# Design review: a minibinder against the ribosome maturation factor RimM

The target is the ribosome maturation factor RimM from Candidatus Kinetoplastibacterium, possibly a single domain of it. The binder is an 89-residue helical minibinder. Structures and binding effects here are all computed; none has been measured.

Target sequence: MFDNSVPSDLIELAKVVSSYGVRGSLKVYPYSDNKETLLSVFDWWLSFCNCQAKQCQCNPIYKHYEITSSKNYNNFVIVNILGINTREESDKLRNSRIYVSRSLFPKPQEDEYYWVDLIGCKLYGISNCDSIFLGTVTDIFENGAHPILRVLNTNEDKHKEILIPFVKFYIDRIDLLNHEIFTSWSLEY

Starting binder sequence: NEAKRIRRELIRLIISNRFPEQIFFEFMRDNGLLKKKEEGGRITQEANIPSPEDIEEQLMQFSEDQLKQLLEIVRRKMAEKGKKKAESV

In silico complex, binder last:
């Protein structure tokens, strides 16, 4: 009959910039270095939002599309979608936002993590056989040498912020199943 | 030339004391020198702390005025640490 239930774990990865050619191809701009997901996953969800508000908090309507091919093209990805065979059809998808279910992301390589998996993790410090809650990962930065986790603890009157290098020298263990990270960083500073 | 001299001094201070990594990162963030990772992106965990060469590359992103400001902050914090140590006898 019907039922295109929308996955609860959609991650926005890209947007449709324009049609490409006359046979319905689309030119897609990826937001991040995670092009591998766009090139390897063929179940995409697209939504339209023409909101010009700074917050852009529209209630999106997601439509499922099956990707028949995708390939690198400079800073873009060129895609074909099942059932979209003309420029007029592909033009209707211009400015769509592109989502992929997190469950379909490729398995990360050793020592590689997805941003979405690290955000929200609880950071614990380890000192003298004790475990101390330091805060929650709210952001990730990079400085050209290594990633830096921003950890914020809002349990006190004054917010405490920790900027911790995401390196094995400081990070003792990462437990993604329990959303926990353990470190010996900054306990002695 | 002045910038190069200051970068060399900052590298020496950071490496020899491991001070002040938190202040260094806060300074970078406050001056728009940290790039926020995108939601869909991937993060590679490095094995070791930055080398002197890595730190120099980061400092190349700073203007001379920023380098001077950072150097003063680091020196002030080190002077405060030195006074605390002397008073704890």

The site has two parts. One is a groove lined by the target's L163, P165, Y170 and W185, with the acid E161 close by; the binder's helix 2 lies here, with F25 on I148, L163 and P165, and R29 in a salt bridge with E161. The other is a set of exposed strand edges. The binder's long loop, residues 34 to 50 with a short strand inside it, runs along them and pairs backbone to backbone with the target's D111, Y113, W115, I140, E142, K168 and F169. Acids flank this path: the binder's K36 meets D139, K37 meets D33 and E142, and R42 meets E36 and E112. Each candidate below was built on the current lead, which at first is the starting binder.

1. The first candidate carried two loop substitutions, G40Y and Q45W. Given both, the model would expect binding that is greatly diminished, and the lead stayed as it was. G40's backbone had hydrogen-bonded to the target's N34; Y40 lost that bond and lay on I11, E12, L13 and Y31 instead. W45 kept Q45's backbone pairing with D111 and its packing on F166, V167 and K168, and spread onto Y113, I171 and I174. More contact did not mean a better prediction. One possible reason is that position 40 needs glycine's flexibility.

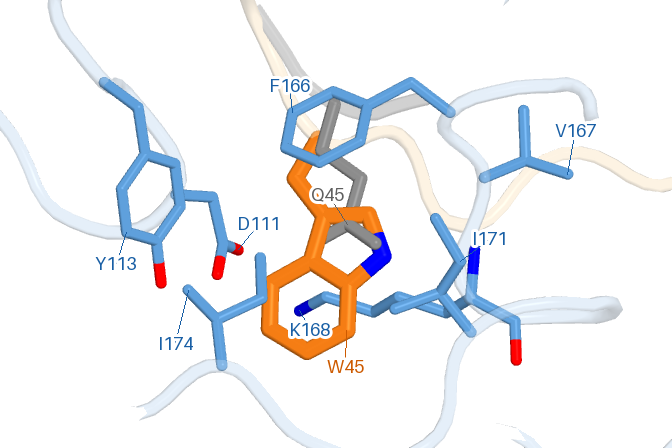
Close-up of Q45W, with the old side chain gray, the new one orange and the target's residues, including D111, F166, V167, K168 and I171, blue. Here and below, any dashes link polar atoms that lie close in one sampled model; the text counts only contacts that most of the models share.

2. The next candidate combined E39Y, R42Y and E46D. Modelled in complex with the target, it is seemingly a weaker binder than the current lead, which was kept. R42 had formed salt bridges with the target's E36 and E112. Y42 could only hydrogen-bond to E36 and Y114 while packing nearby. Y39 moved from W115 to Y31, and D46 no longer touched H146, though it kept its backbone pairing with K168. The contacts do not show which change cost most.

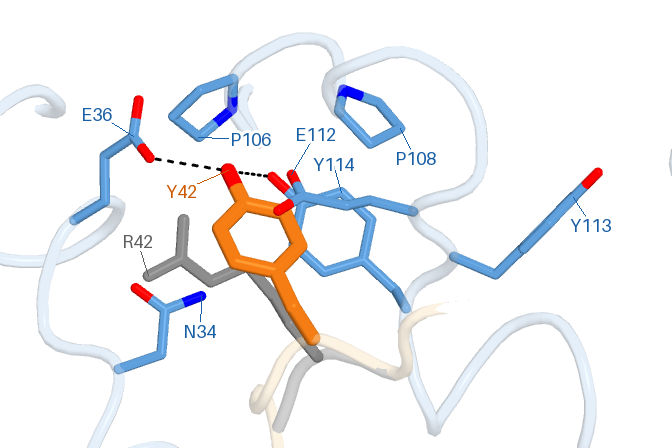
Close-up of R42Y beside the target's N34, E36, E112 and Y114.

3. L34V and P50Y came next, both in the loop. Together they leave the binder a weaker one by prediction, so neither was carried forward. L34 had packed on the target's F141, N143 and I148; the smaller V34 no longer reached I148. Y50 kept P50's packing on H146 and added P165 and a hydrogen bond to N143. Those gains did not rescue the candidate, and the contacts alone do not explain why.

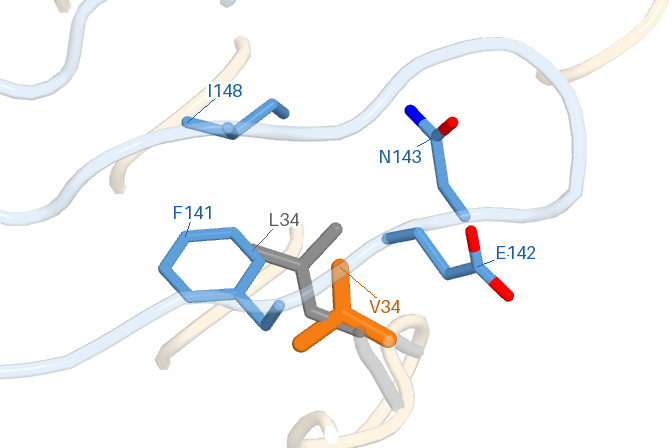
Close-up of L34V beside the target's F141, E142, N143 and I148.

4. E46G and I49P changed two more loop positions. The pair: a far better binder, as modelled, and both substitutions entered the current lead. G46 gave up E46's packing on the target's H146 but paired its backbone with F166 as well as K168. P49 kept I49's packing on F169 and Y170. Elsewhere, the binder's R18 now packed on Y170 and W185. Proline's rigidity may help hold the loop in its bound shape, though the two substitutions were not separated.

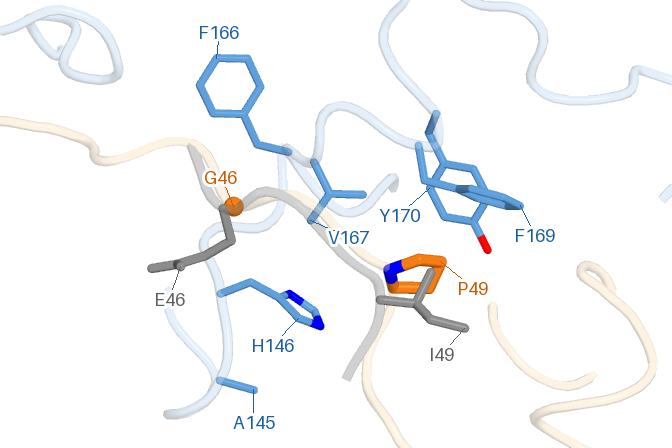
Close-up of E46G and I49P beside the target's H146, F166, V167, F169 and Y170.

5. The following candidate carried Q22E in helix 2 with Q45E and G46S in the loop. Given these substitutions, the model would expect binding that is much diminished; the lead was unchanged. Q22's side chain had hydrogen-bonded to the backbone of the target's L163, and E22 lost that bond. E45 kept the packing of Q45 but set a negative charge near D111, a likely penalty. S46 kept the backbone pairing of G46 and touched V167. R18 also lost Y170 and W185.

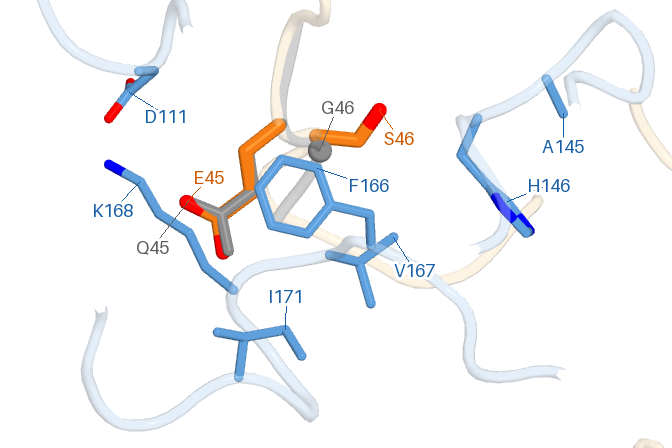
Close-up of Q45E and G46S beside the target's D111, F166, V167 and K168.

6. Q22H, E38K and E39Y were then tried together. The variant, modelled in complex with the target, is seemingly a far weaker binder, and the lead stood. H22 lost the hydrogen bond to the backbone of the target's L163 and nearly all contact with that residue, which is a plausible part of the cost. K38 kept E38's packing on Y31 but not on S32. Y39 touched both Y31 and W115, while the neighboring G40 lost its backbone bond to N34.

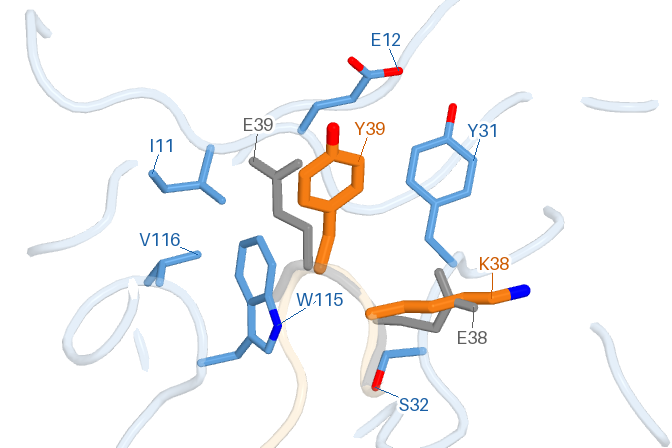
Close-up of E39Y and E38K beside the target's I11, E12, Y31, S32 and W115.

7. K36L, E38N and N48F altered the loop at three points. They leave the binder a weaker one in the model's estimate, and the lead was retained. L36 still packed on the target's D139 and F141, but K36's salt bridge with D139 was gone, a likely loss beside an acid. N38 swapped packing on Y31 and S32 for a hydrogen bond to the backbone of Y31. F48, despite its size, made no more than the slight contact N48 had with V167 and F169.

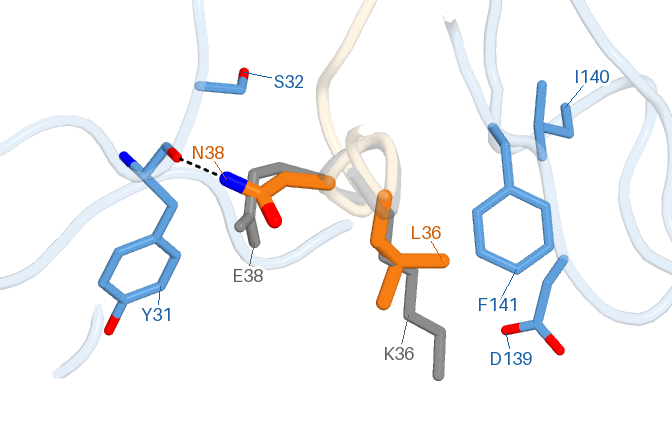
Close-up of K36L and E38N beside the target's Y31, S32, D139 and F141.

8. This candidate paired L34I with P49I, the latter restoring the original residue at 49. L34I with P49I: a far worse binder, by prediction, so the lead kept L34 and P49. I34 stayed on the target's F141 and N143 but lost I148. I49 kept F169 and lost Y170, and R18 again came away from Y170 and W185. Losing proline's rigidity may have contributed, but L34I changed alongside it.

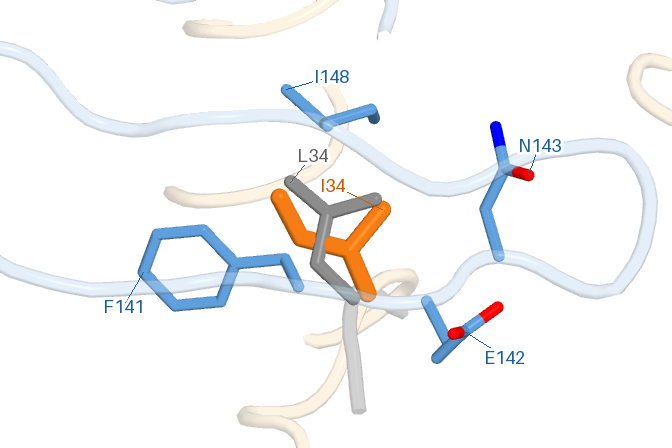
Close-up of L34I beside the target's F141, E142, N143 and I148.

9. Q22K and M28E in helix 2 were joined by D54Y in helix 3. Given all three, the model would expect binding that is diminished, and none was adopted. K22 still packed on the target's Y189 but lost L163, including the hydrogen bond to its backbone; that loss may have weighed on the result. E28 exchanged M28's packing on N143 for a hydrogen bond to it. Y54 widened D54's contact to N143, G144 and A145, without enough predicted benefit to compensate.

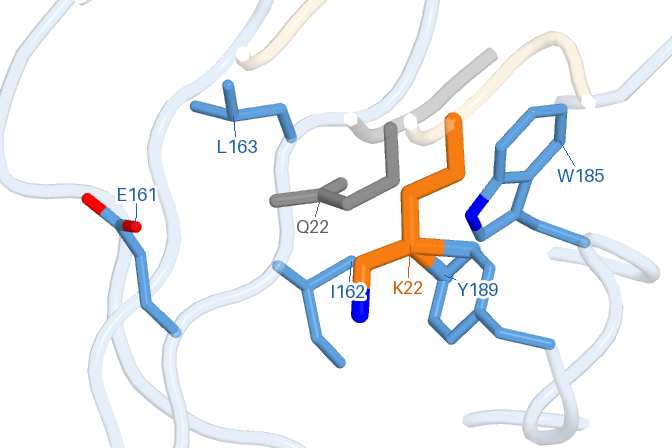
Close-up of Q22K beside the target's E161, L163, W185 and Y189.

10. L34M, E39L and R42V formed the next candidate. Modelled in complex with the target, it is seemingly no different as a binder, and the lead was left alone. M34 kept the target's F141 and N143 but not I148. V42 gave up R42's salt bridge with E36 and its bonds to D33, packing instead on N34, E112 and Y114. L39 reached I11 and E12 as well as W115, and this added nonpolar contact may have offset losses elsewhere.

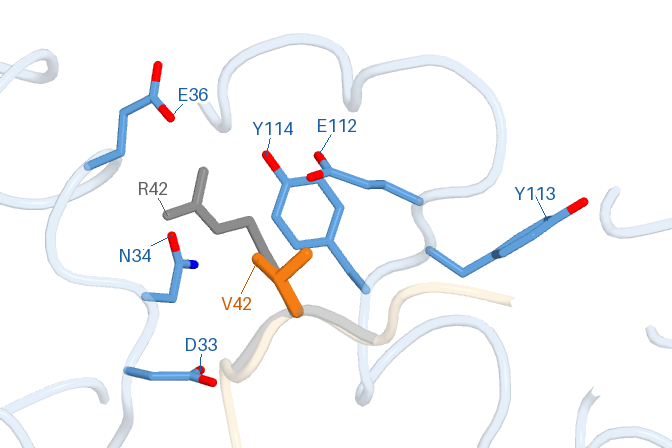
Close-up of R42V beside the target's D33, N34, E36, E112 and Y114.

11. F25L, Q45M and K81Q came together, the last at the edge of the interface. They leave the binder an equally good one by prediction, so the lead did not change. L25 held the same three target residues as F25: I148, L163 and P165. M45 kept Q45's backbone pairing with D111 and its packing, adding Y113 and I171. Q81 touched E188, where K81 had made only slight contact. The largely preserved contacts fit the small effect.

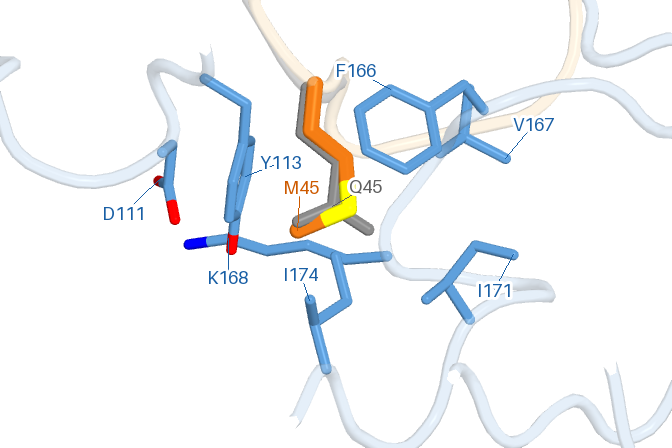
Close-up of Q45M beside the target's D111, Y113, F166, V167, K168 and I171.

12. L33E, E38Q and A47L were the next substitutions. The three together: no clear change in predicted binding, and the lead was kept. E33, like L33, sat at the fringe near the target's N143. Q38 kept only light contact with Y31 and S32. L47 preserved A47's backbone pairing with F169, and added pairing with K168 and packing on its side chain. Positions 33 and 38 touch the target so lightly that a small effect is unsurprising.

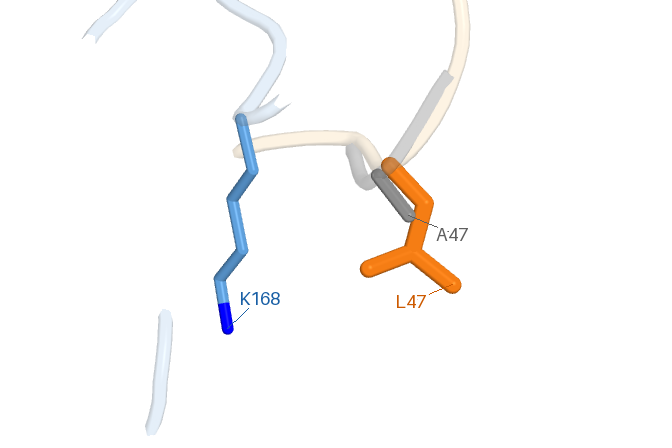
Close-up of A47L beside the target's K168.

13. E26A in helix 2 was combined with E39V and G41S in the loop. Given this set, the model would expect binding that is improved, and all three joined the current lead. E26 had sat near the target's E161, like charge against like; A26 removed that probable repulsion. V39 packed on Y31 as well as W115, and S41 kept the backbone pairing with W115. R18 gained packing on L187 and a hydrogen bond to the backbone of S186. No single substitution can claim the gain.

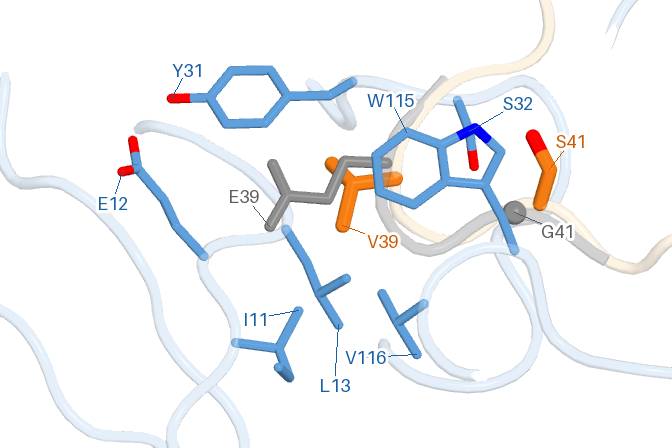
Close-up of E39V and G41S beside the target's I11, E12, L13, Y31 and W115.

14. F25H, R29Q and Q58E were then placed in helices 2 and 3. The variant, modelled in complex with the target, is seemingly a far weaker binder, so the lead stood. H25 lost the target's P165, keeping I148 and L163 and bonding to N143. Q29 packed on L163 but could not replace R29's salt bridge with E161, a likely cost. E58 packed on N143, which Q58 had only grazed. R18 also lost Y170, W185 and its bond to S186.

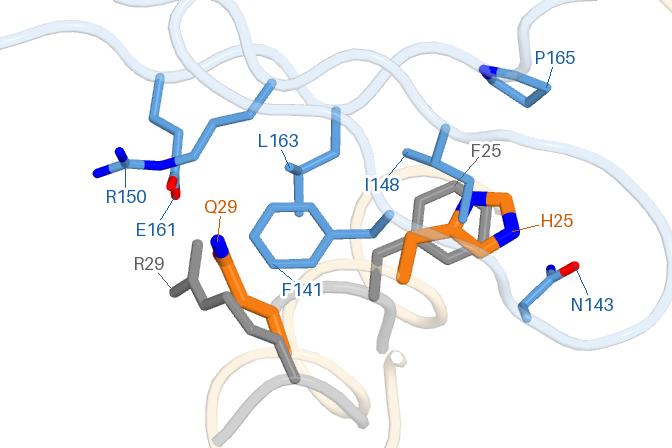
Close-up of F25H and R29Q beside the target's N143, I148, E161, L163 and P165.

15. R18Y, V39T and N48L were tried next. They leave the binder a weaker one, the model suggests, and all were dropped. R18 had packed on the target's Y170, W185, L187 and Y189 and bonded to the backbone of S186; Y18 held no steady contact at all, a likely source of loss. T39 kept W115 but not Y31. L48 packed on F169, giving up N48's backbone hydrogen bond to H146.

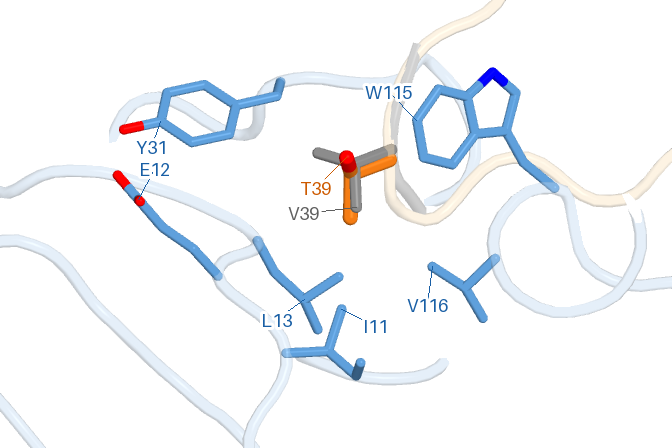
Close-up of V39T beside the target's I11, L13, Y31 and W115.

16. A26I and A47E made up this candidate. The pair: about the same predicted binding, with the lead unchanged. I26 lay lightly against the target's E161 and L163, little more than A26 had done. E47 kept the backbone pairing with F169 and formed a salt bridge with K168, but its charge also sat near D111. Attraction to one and repulsion from the other may roughly cancel.

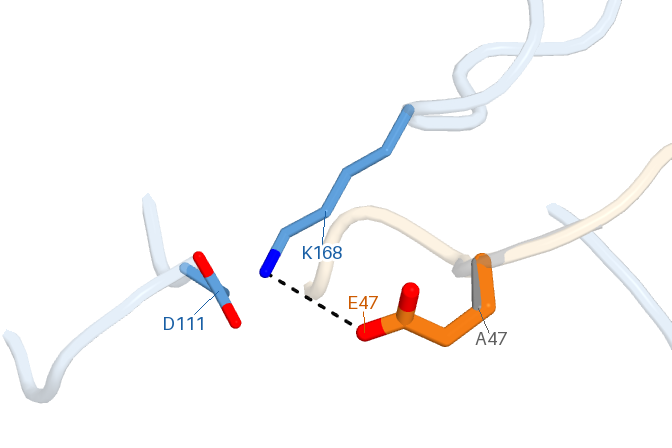
Close-up of A47E beside the target's D111 and K168.

17. R29I, K37Q and S41F were tried together. Given them, the model would expect binding that is diminished, and the lead was kept. I29 packed on the target's F141 and L163 but lost the salt bridge with E161. Q37 retained K37's backbone bonds to W115 and I140, yet lost its salt bridge with E142. Giving up two charge pairs is a probable reason for the decline. F41 added packing on S32 while keeping its backbone pairing with W115.

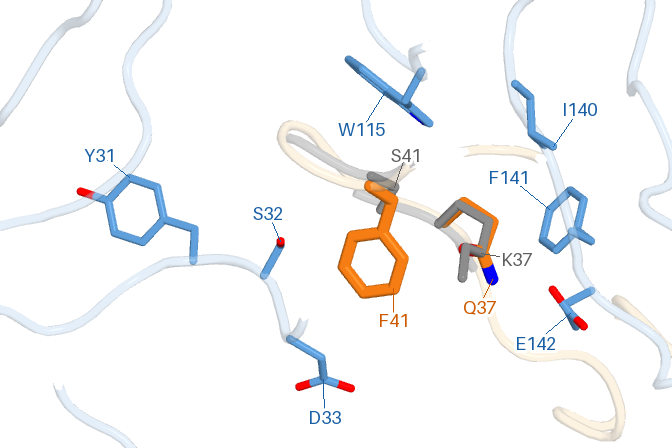
Close-up of K37Q and S41F beside the target's S32, D33, W115, I140 and E142.

The best design by prediction is therefore the lead set by candidate 13. It differs from the start by E26A, E39V, G41S, E46G and I49P, and is predicted to be a far better binder than the starting design.

Final binder sequence: NEAKRIRRELIRLIISNRFPEQIFFAFMRDNGLLKKKEVGSRITQGANPPSPEDIEEQLMQFSEDQLKQLLEIVRRKMAEKGKKKAESV

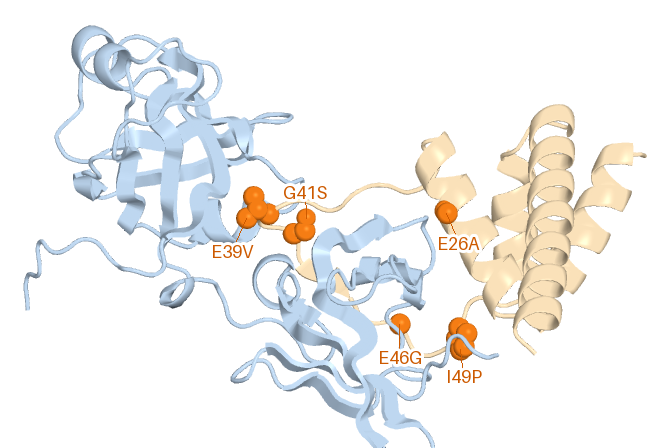
The whole final complex, with the target pale blue, the binder pale orange and the side chains that differ from the start shown as orange spheres.

What does this target want from a binder? In the helix 2 groove, the predictions favor a nonpolar side chain at 25, where phenylalanine and leucine both served, and arginine at 29 to answer the target's E161. They favor glutamine at 22, whose side chain bonds to the backbone of L163; glutamate, histidine and lysine there all appeared in weaker candidates. R18 is worth keeping for its reach across Y170, W185 and L187. At 26, a small or nonpolar residue is preferable to an acid facing E161.

Along the loop, the predictions favor keeping the backbone pairing with the target's strand edges and lysines at 36 and 37 to meet D139 and E142. Position 39 suits valine or leucine; tyrosine and threonine appeared only in weaker candidates. Glycine at 46 and proline at 49 came in with the largest gain, and candidates altering either one again fell back. Position 45 accepted glutamine or methionine, but tryptophan and glutamate came with large losses. Position 34 is best left as leucine: methionine was tolerated, while valine and isoleucine came with losses. R42 makes good charge pairs, yet valine there was tolerated in one combination, so its importance remains open.

Above all, avoid placing acids near the target's D111 or E161, stripping out the basic residues that face its acids, or adding bulk merely to gain contact. Most substitutions were tested in groups, so these are leanings to be checked one residue at a time.